# Nanobody variants against a fibrinogen C-terminal domain-containing protein

The target is a fibrinogen C-terminal domain-containing protein from Actinopterygii.

Target sequence: MYTVKVLSKLRFPFPTDCSQELLNGALESGEVDIYPQGKEGRSVRVYCDMETDGGGWTVFQRRMNGRTDFYRTWTEYSAGFGNLSEEFWLGNDVLYNLTSVGPMSLRVDMRYGNKTVYAHYANFSIDSKERHYTLTVSGYTGNAGDSMRYHNSRPFSSWDKNPDPLGIHCARSYMGGWWYKNCYKTNLNGIYGANHDNQGIVWIDWKGKDVSIPFTEMKVRPSRFSPATHG

Starting nanobody, numbered sequentially along the chain: QVQLQESGGGLVQAGGSLRLSCAASGYTNKIEFMAWYRQAPGKEREFVAAINHFGSTNYADSVKGRFTISRDNAKNTVYLQMNSLKPEDTAVYYCAAAEEFDPDGEIYWGQGTQVTVSS

This is the structural model for those sequences.
């Protein structure tokens, strides 16, 4: 059943992320249009997680079934690919817009069988395309172990574009698009279900390099967001 | 500690060929990749070619089609076959390697071997 919002009555008529959509009263997880560049910009269809840790998370990556190929070009990683209802990468251009307007936190949720863990980073952003979407990540908390710290300050690379000044092409070795170093401590865009050759969906500090994680979600929310303000 | 020993450098005429070798020792984990870099006098060290433990290769544009990198995983030895050499290929060639999943991402370097291409 549709709930018709009266747009002129919303606190945020052009929500810039899922946290603002939550504050508009959207309490169920699902697909939503947001305006990362404000009302003058294009709307972007995203998946909002309104349940995890008080909700308001804009999801930018999901792995769950292996039906989406993540061995993609620079252009595809820039624009985004996949399906919001299952596996996807939101797009580095959108992620840049989301993380450039104010301080953002990153949450990574991972599941293996009946075990779940998370990593939370108080500070998360990526640079513009011209600076190769270079990662800034810090302020770890959680129970997954800190596998993202290794990747701090690294440019993004894909199999067809390697900004690494050393020329080492990790994306071709580990079959994804990521902020590789030489090469990774985590590789969440790796090959679904690959439990060999270290090419899987990997978070070394949790499951090591030889166990591919069958469910992941990466999501962002403003650092100043307070779960208590809505719940 | 990983140690790298290059060999095979020397003087060669333009259009000629050389084969460089680099053997790794002192490693405790599998060698993730092995690579060649080069440095001409007064220039920064530049990437030449790399090969990972799966045999996947990567080349600088300046050497594609002329140079071939290969690897013997049993010996942890990497080779660079350099054909159709030009005077601009003159440089000290350095071997580099990284162990799989090094906590600090350490890259180990050899001492280098001189390649001189005379016109």
């Amino acid at each position: 059943m549709y709930t018709v919002k009266v747009l002129s009555k919303l606190r945020f008529p052009f929500p810039t992320d899922c946290s603002q959509e939550l504050l508009n009263g959207a309490l169920e997880s699902g697909e939503v249009d947001i305006y990362p560049q404000g009302k003058e910009g294009r709307s972007v269809r995203v998946y909002c997680d309104m349940e995890t840790d008080g909700g308001g998370w804009t999801v930018f990556q999901r792995r769950m079934n292996g039906r989406t190929d993540f061995y993609r070009t620079w252009t595809e990683y820039s624009a985004g690919f996949g399906n919001l209802s299952e596996e996807f990468w939101l797009g580095n251009d959108v992620l840049y817009n989301l993380t450039s307007v104010g301080p953002m936190s990153l949450r990574v949720d991972m599941r293996y069988g009946n075990k779940t863990v998370y990593a939370h980073y108080a500070n998360f952003s990526i640079d513009s395309k011209e600076r190769h979407y270079t990662l800034t990540v810090s302020g770890y908390t959680g129970n997954a172990g800190d596998s993202m710290r290794y990747h701090n300050s690294r440019p993004f690379s894909s199999w067809d574009k390697n900004p690494d000044p050393l020329g080492i092409h990790c994306a071709r070795s580990y079959m994804g698009g990521w902020w590789y170093k030489n090469c990774y401590k985590t590789n969440l865009n790796g090959i679904y279900g690959a439990n060999h050759d270290n090419q899987g969906i990997v978070w070394i500090d949790w499951k090591g390099k030889d166990v591919s994680i069958p469910f992941t979600e990466m999501k962002v929310r403003p650092s100043r967001f307070s779960p208590a303000t809505h719940g | 500690q990983v140690q790298l020993q290059e060999s095979g450098g020397g003087l060669v005429q333009a259009g000629g060929s050389l084969r460089l070798s680099c053997a790794a020792s002192g490693y405790t984990n599998k060698i993730e990749f092995m690579a060649w870099y080069r440095q001409a006098p007064g220039k920064e060290r530049e990437f030449v070619a790399a090969i990972n433990h799966f045999g996947s290769t990567n080349y600088a544009d300046s050497v594609k089609g002329r140079f071939t990198i290969s690897r013997d995983n049993a010996k942890n030895t990497v080779y660079l076959q350099m054909n159709s050499l030009k005077p601009e290929d003159t440089a000290v060639y350095y071997c580099a390697a990284a162990e799989e999943f090094d906590p600090d991402g350490e890259i180990y370097w050899g001492q280098g071997t001189q390649v001189t291409v005379s016109s």

All structures and binding outcomes here are computed predictions, not assay measurements.

## N52F

The CDR2 mutation N52F is predicted to strengthen binding greatly. Asn52 hydrogen-bonds to target Ser173, whereas Phe52 rests against that serine, its helical neighbour Tyr174 and the loop residue Cys183. Nearby, binder His53 and Asn58 gain hydrogen bonds to target Asn198 and Ser173, respectively, while some contacts elsewhere lapse. The ring may help by filling space between helix and loop, although the surrounding rearrangement could also contribute. This candidate becomes the reference.

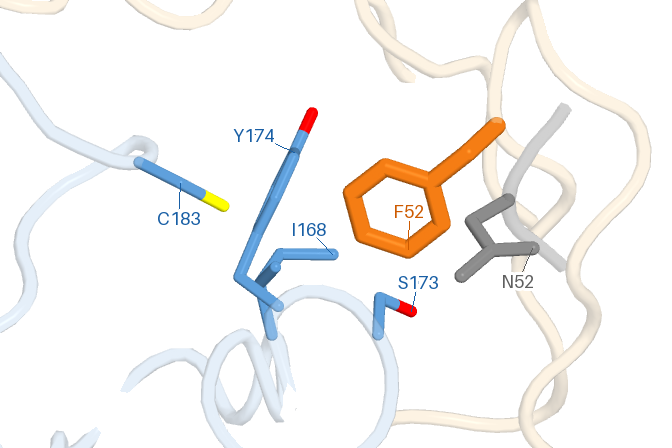
N52F with target Ile168, Ser173, Tyr174 and Cys183, showing the old side chain in gray, the new one in orange and target residues in blue. Dashes in these pictures mark polar contacts in a single prediction; the description keeps to bonds found in a majority of the models.

## F52D

With F52D, the modelled interaction stays about as strong. Asp52 gives up the ring's packing for a hydrogen bond to target Ser173, and binder Glu32 settles against target Tyr174 and Cys183. An aromatic ring therefore appears dispensable here. Asparagine bonds to the same serine yet fares much worse, so the contacts at this position do not explain the ranking. The reference keeps Phe52.

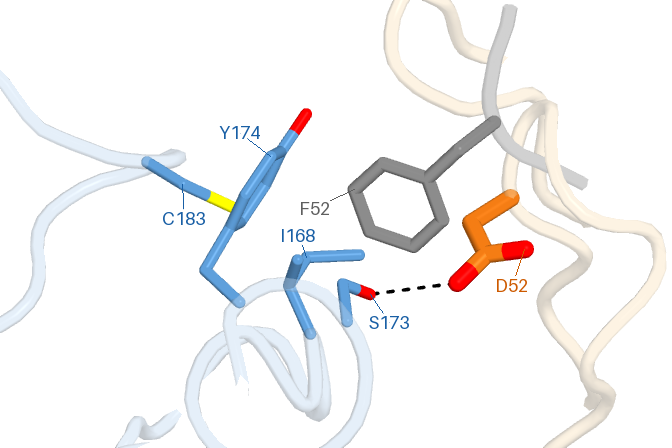
F52D beside target Ile168, Ser173, Tyr174 and Cys183.

## P103A

In CDR3, P103A leaves predicted binding essentially unchanged. Pro103 only grazes target Tyr150, and alanine makes similarly marginal contact with Tyr150 and Lys185. Proline restricts backbone motion, but the loop seems not to depend on that restraint. The mutation is not carried forward.

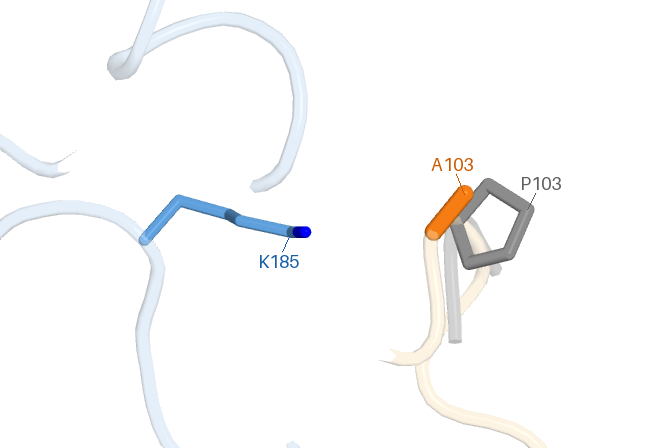
P103A near target Lys185.

## F33N

The CDR1 candidate F33N is predicted to bind far worse. Phe33 lies against target Ile168 and Asn182; the smaller, polar Asn33 hydrogen-bonds to Asn182 but leaves the isoleucine. Binder Asp104 and Gly105 also lose their backbone hydrogen bonds to target Lys181 and Asn182. The ring probably both covers a hydrophobic surface and helps hold CDR3 in place, and it stays in the reference.

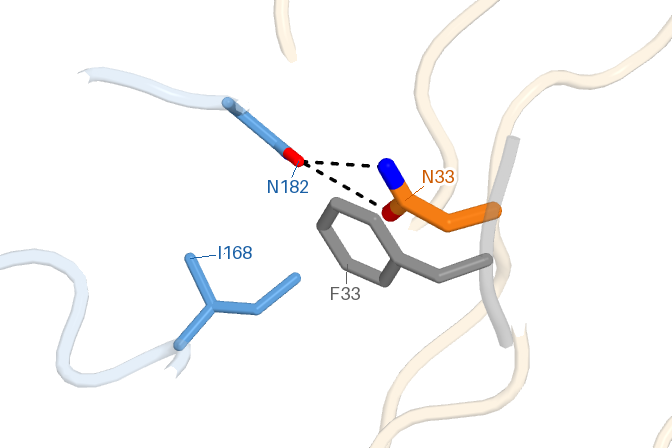
F33N with target Ile168 and Asn182.

## K30R

The modelled interaction gets stronger with K30R in CDR1. Lys30 has no persistent partner on the target, and Arg30 only brushes Asn198. The clearer changes lie elsewhere: binder Glu32 hydrogen-bonds to the backbone of target Cys183, binder Phe101 meets target Ile204, and the backbone of binder Asp102 bonds to target Lys185. Since the positive charge is conserved, the benefit may be an indirect effect of arginine's shape on the surrounding loops. The reference now carries K30R+N52F.

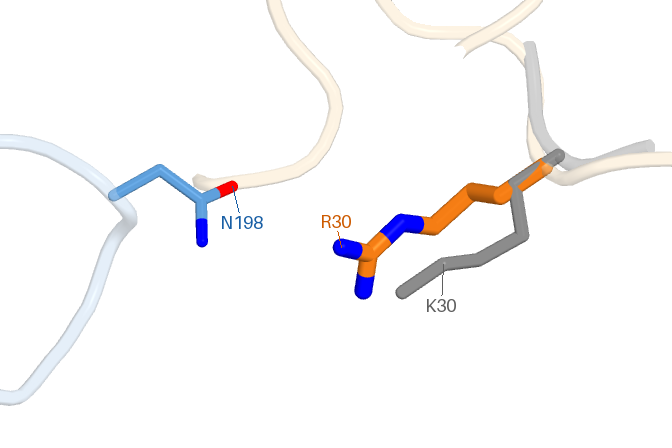
K30R near target Asn198.

## A35Y

A35Y, at the end of CDR1, is expected to give a much weaker binder. Ala35 makes only glancing contact with target Ile168. With tyrosine, the complex cannot be modelled reliably, so no new contacts can be assigned. A plausible reading is that the bulky ring does not fit a space suited to a methyl group. Alanine is retained.

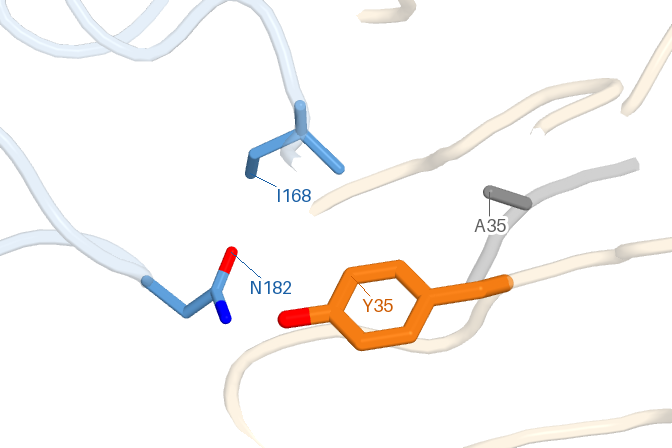
A35Y with target Ile168 and Asn182.

## R30N

R30N is predicted to weaken binding. The light contact between Arg30 and target Asn198 disappears, and the shorter, neutral Asn30 finds no lasting partner. The hydrogen bonds that accompany arginine, from binder Glu32 to target Cys183 and from binder Asp102 to target Lys185, are also lost. This reversal is consistent with an indirect role for Arg30, which remains in the reference.

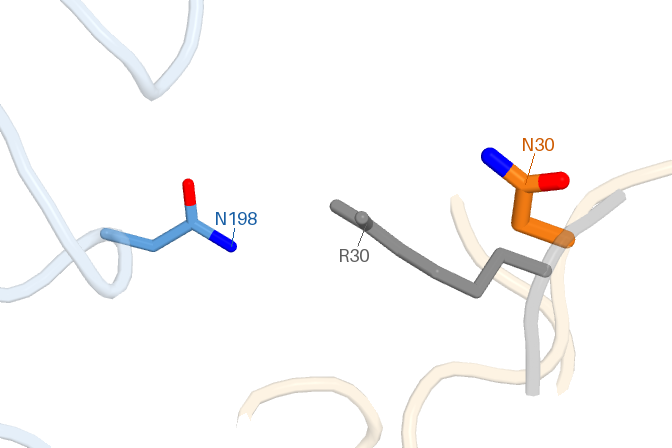
R30N beside target Asn198.

## F52Y

The F52Y candidate is predicted to bind worse. In the current reference, Phe52 contacts target Ile168, Ser173, Tyr174 and Cys183. Tyrosine adds a hydrogen bond to the backbone of target His169 but no longer packs against Tyr174. Binder Glu32 also loses its bond to target Cys183, and framework Phe47 leaves target Ile168. Accommodating the hydroxyl may shift the ring at a cost the new bond cannot repay. Phe52 is kept.

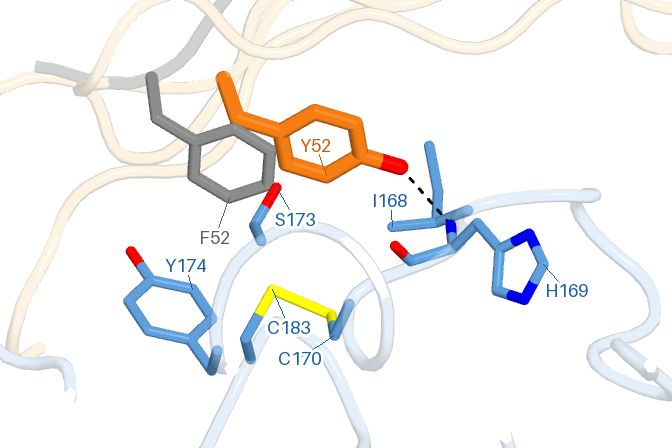
F52Y among target Ile168, His169, Cys170, Ser173, Tyr174 and Cys183.

## F54Y

The modelled interaction gets weaker with F54Y in CDR2. Phe54 spans Ser173 and Tyr174 on a target helix and Asp197 and Gln199 on a target loop. Tyr54 contacts only the loop, at Asp197 and Asn198. Among other changes, binder His53 loses its hydrogen bond to target Asn198, and binder Arg30 approaches the similarly charged target Lys209. The longer, more polar side chain seems poorly suited to bridging helix and loop, and it is not adopted.

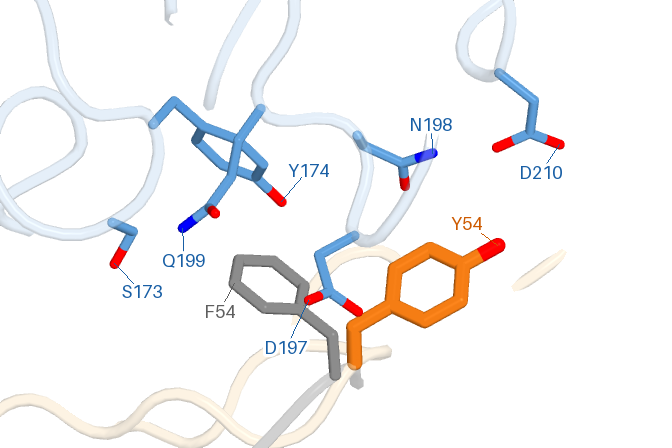
F54Y with target Ser173, Tyr174, Asp197, Asn198, Gln199 and Asp210.

## E100Q

The CDR3 candidate E100Q is predicted to bind about as well as the reference. Glu100 forms a salt bridge with target Lys209, while neutral Gln100 hydrogen-bonds to target Asn198 instead. Binder Glu32 also loses its salt bridge to that lysine, but both it and binder His53 gain contacts with target Tyr174. Gains and losses appear to offset each other, suggesting that charge pairing here is optional. Glu100 stays.

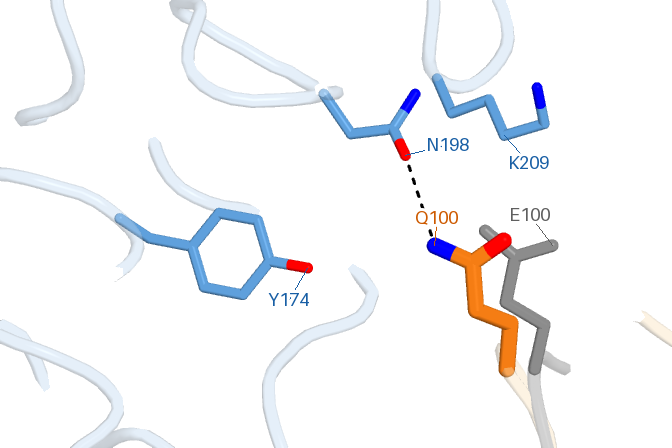
E100Q near target Tyr174, Asn198 and Lys209.

## F33Y

F33Y is expected to yield a weaker binder. Tyr33 preserves the packing against target Ile168, but its contact with target Asn182 becomes a hydrogen bond, and the rest of the interface is unchanged. Both substitutions at this position thus trade packing for a bond to the same asparagine. The milder penalty with tyrosine plausibly reflects its retained ring. The reference keeps Phe33.

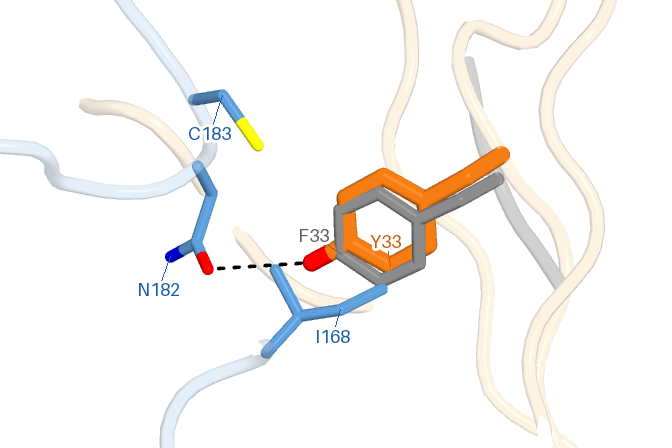
F33Y beside target Ile168, Asn182 and Cys183.

## I107Q

Predicted binding holds roughly steady with I107Q in CDR3. Ile107 leans on target Asn182, whereas glutamine hydrogen-bonds to that residue and to the backbone of target Leu166. Binder Tyr37 and Ala50 gain contacts along the same target loop as Leu166, while binder Asp102 loses its bond to target Lys185. The new hydrogen bonds may do little more than replace those the amide would make with water. The mutation is set aside.

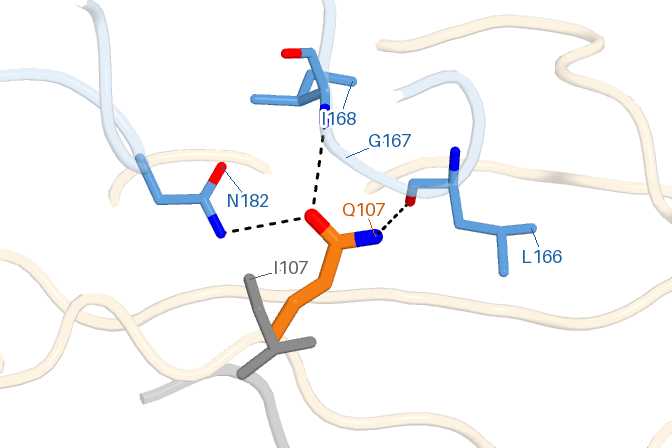
I107Q with target Leu166, Gly167, Ile168 and Asn182.

## F54L

F54L is predicted to strengthen binding. Leu54 reaches the same target residues as phenylalanine: Ser173, Tyr174, Asp197 and Gln199. Around it, binder Phe52 gains contact with target His169, and binder Glu32 packs against target Tyr174 and Cys183 while losing polar links to Cys183 and Lys209. The smaller hydrophobic side chain may preserve the bridge between helix and loop while letting its neighbours settle more closely. This candidate becomes the reference.

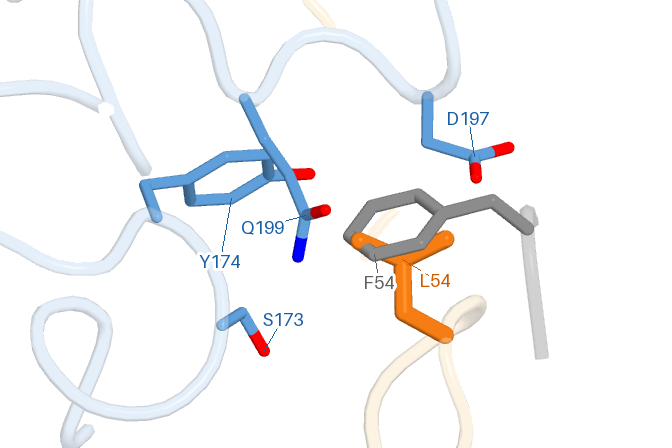
F54L among target Ser173, Tyr174, Asp197 and Gln199.

## P103D

P103D makes no appreciable difference to the modelled binding strength. Pro103 skims target Tyr150 and Lys185, whereas Asp103 forms a salt bridge with the lysine. Binder His53 also gains a hydrogen bond to target Tyr174. As with alanine, the result suggests a tolerant position at the edge of the interface, where water could screen a charge pair. The reference is unchanged.

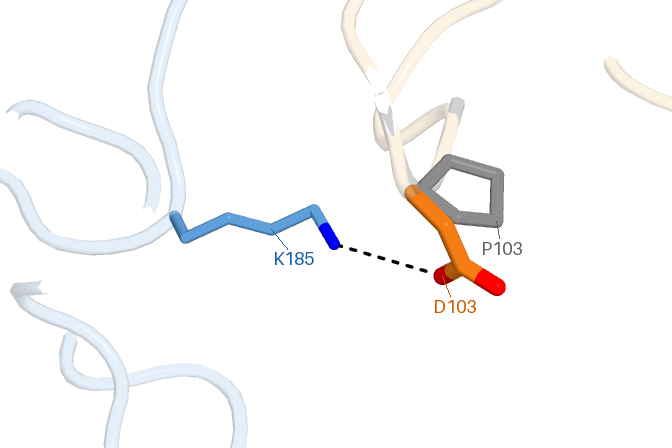
P103D near target Lys185.

## K30R+N52F+F54L

The best design overall carries K30R+N52F+F54L. It is predicted to bind far better than the starting nanobody, and its interface is modelled with confidence.

Final sequence: QVQLQESGGGLVQAGGSLRLSCAASGYTNRIEFMAWYRQAPGKEREFVAAIFHLGSTNYADSVKGRFTISRDNAKNTVYLQMNSLKPEDTAVYYCAAAEEFDPDGEIYWGQGTQVTVSS

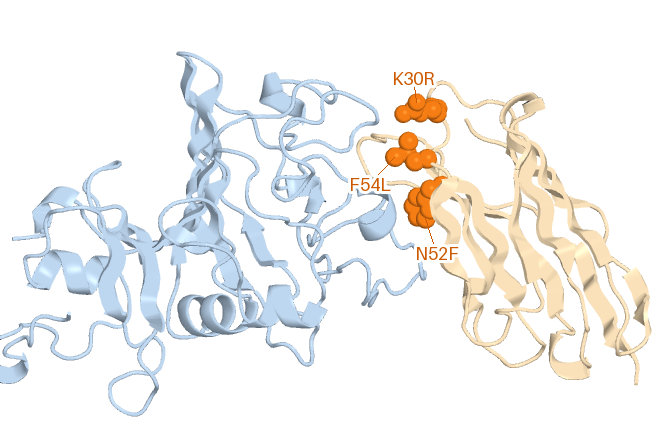
The whole complex, with the target in pale blue, the binder in pale orange and the K30R+N52F+F54L side chains as orange spheres.

The predictions favor well-fitted hydrophobic side chains against the target's loops and the helix bearing Ser173 and Tyr174. Binder position 33 prefers phenylalanine over target Ile168 and Asn182, and position 54 prefers leucine between that helix and the Asp197 to Gln199 loop. Phe52 sits against target Ile168, His169, Cys170 and Cys183 in the final model, although aspartate performs comparably in the background where it is tried. Position 30 favors arginine, apparently for indirect reasons.

The modelled interface also rests on residues that are not varied. Framework Tyr37 and Phe47 cover target Leu166, binder Glu32 and Asn58 hydrogen-bond to target Tyr174 and Gly167, and binder Phe101 nestles among target Tyr184, Lys185, Asn198, Ile204 and Lys209. The CDR3 backbone bonds to target Lys181, Asn182 and Lys185.

Binder positions 100, 103 and 107 tolerate the substitutions tried, and an added hydrogen bond or salt bridge there brings no clear predicted gain. The predictions disfavor tyrosine at binder positions 33, 52 and 54, asparagine at 30, 33 and 52, and a bulky ring in place of Ala35.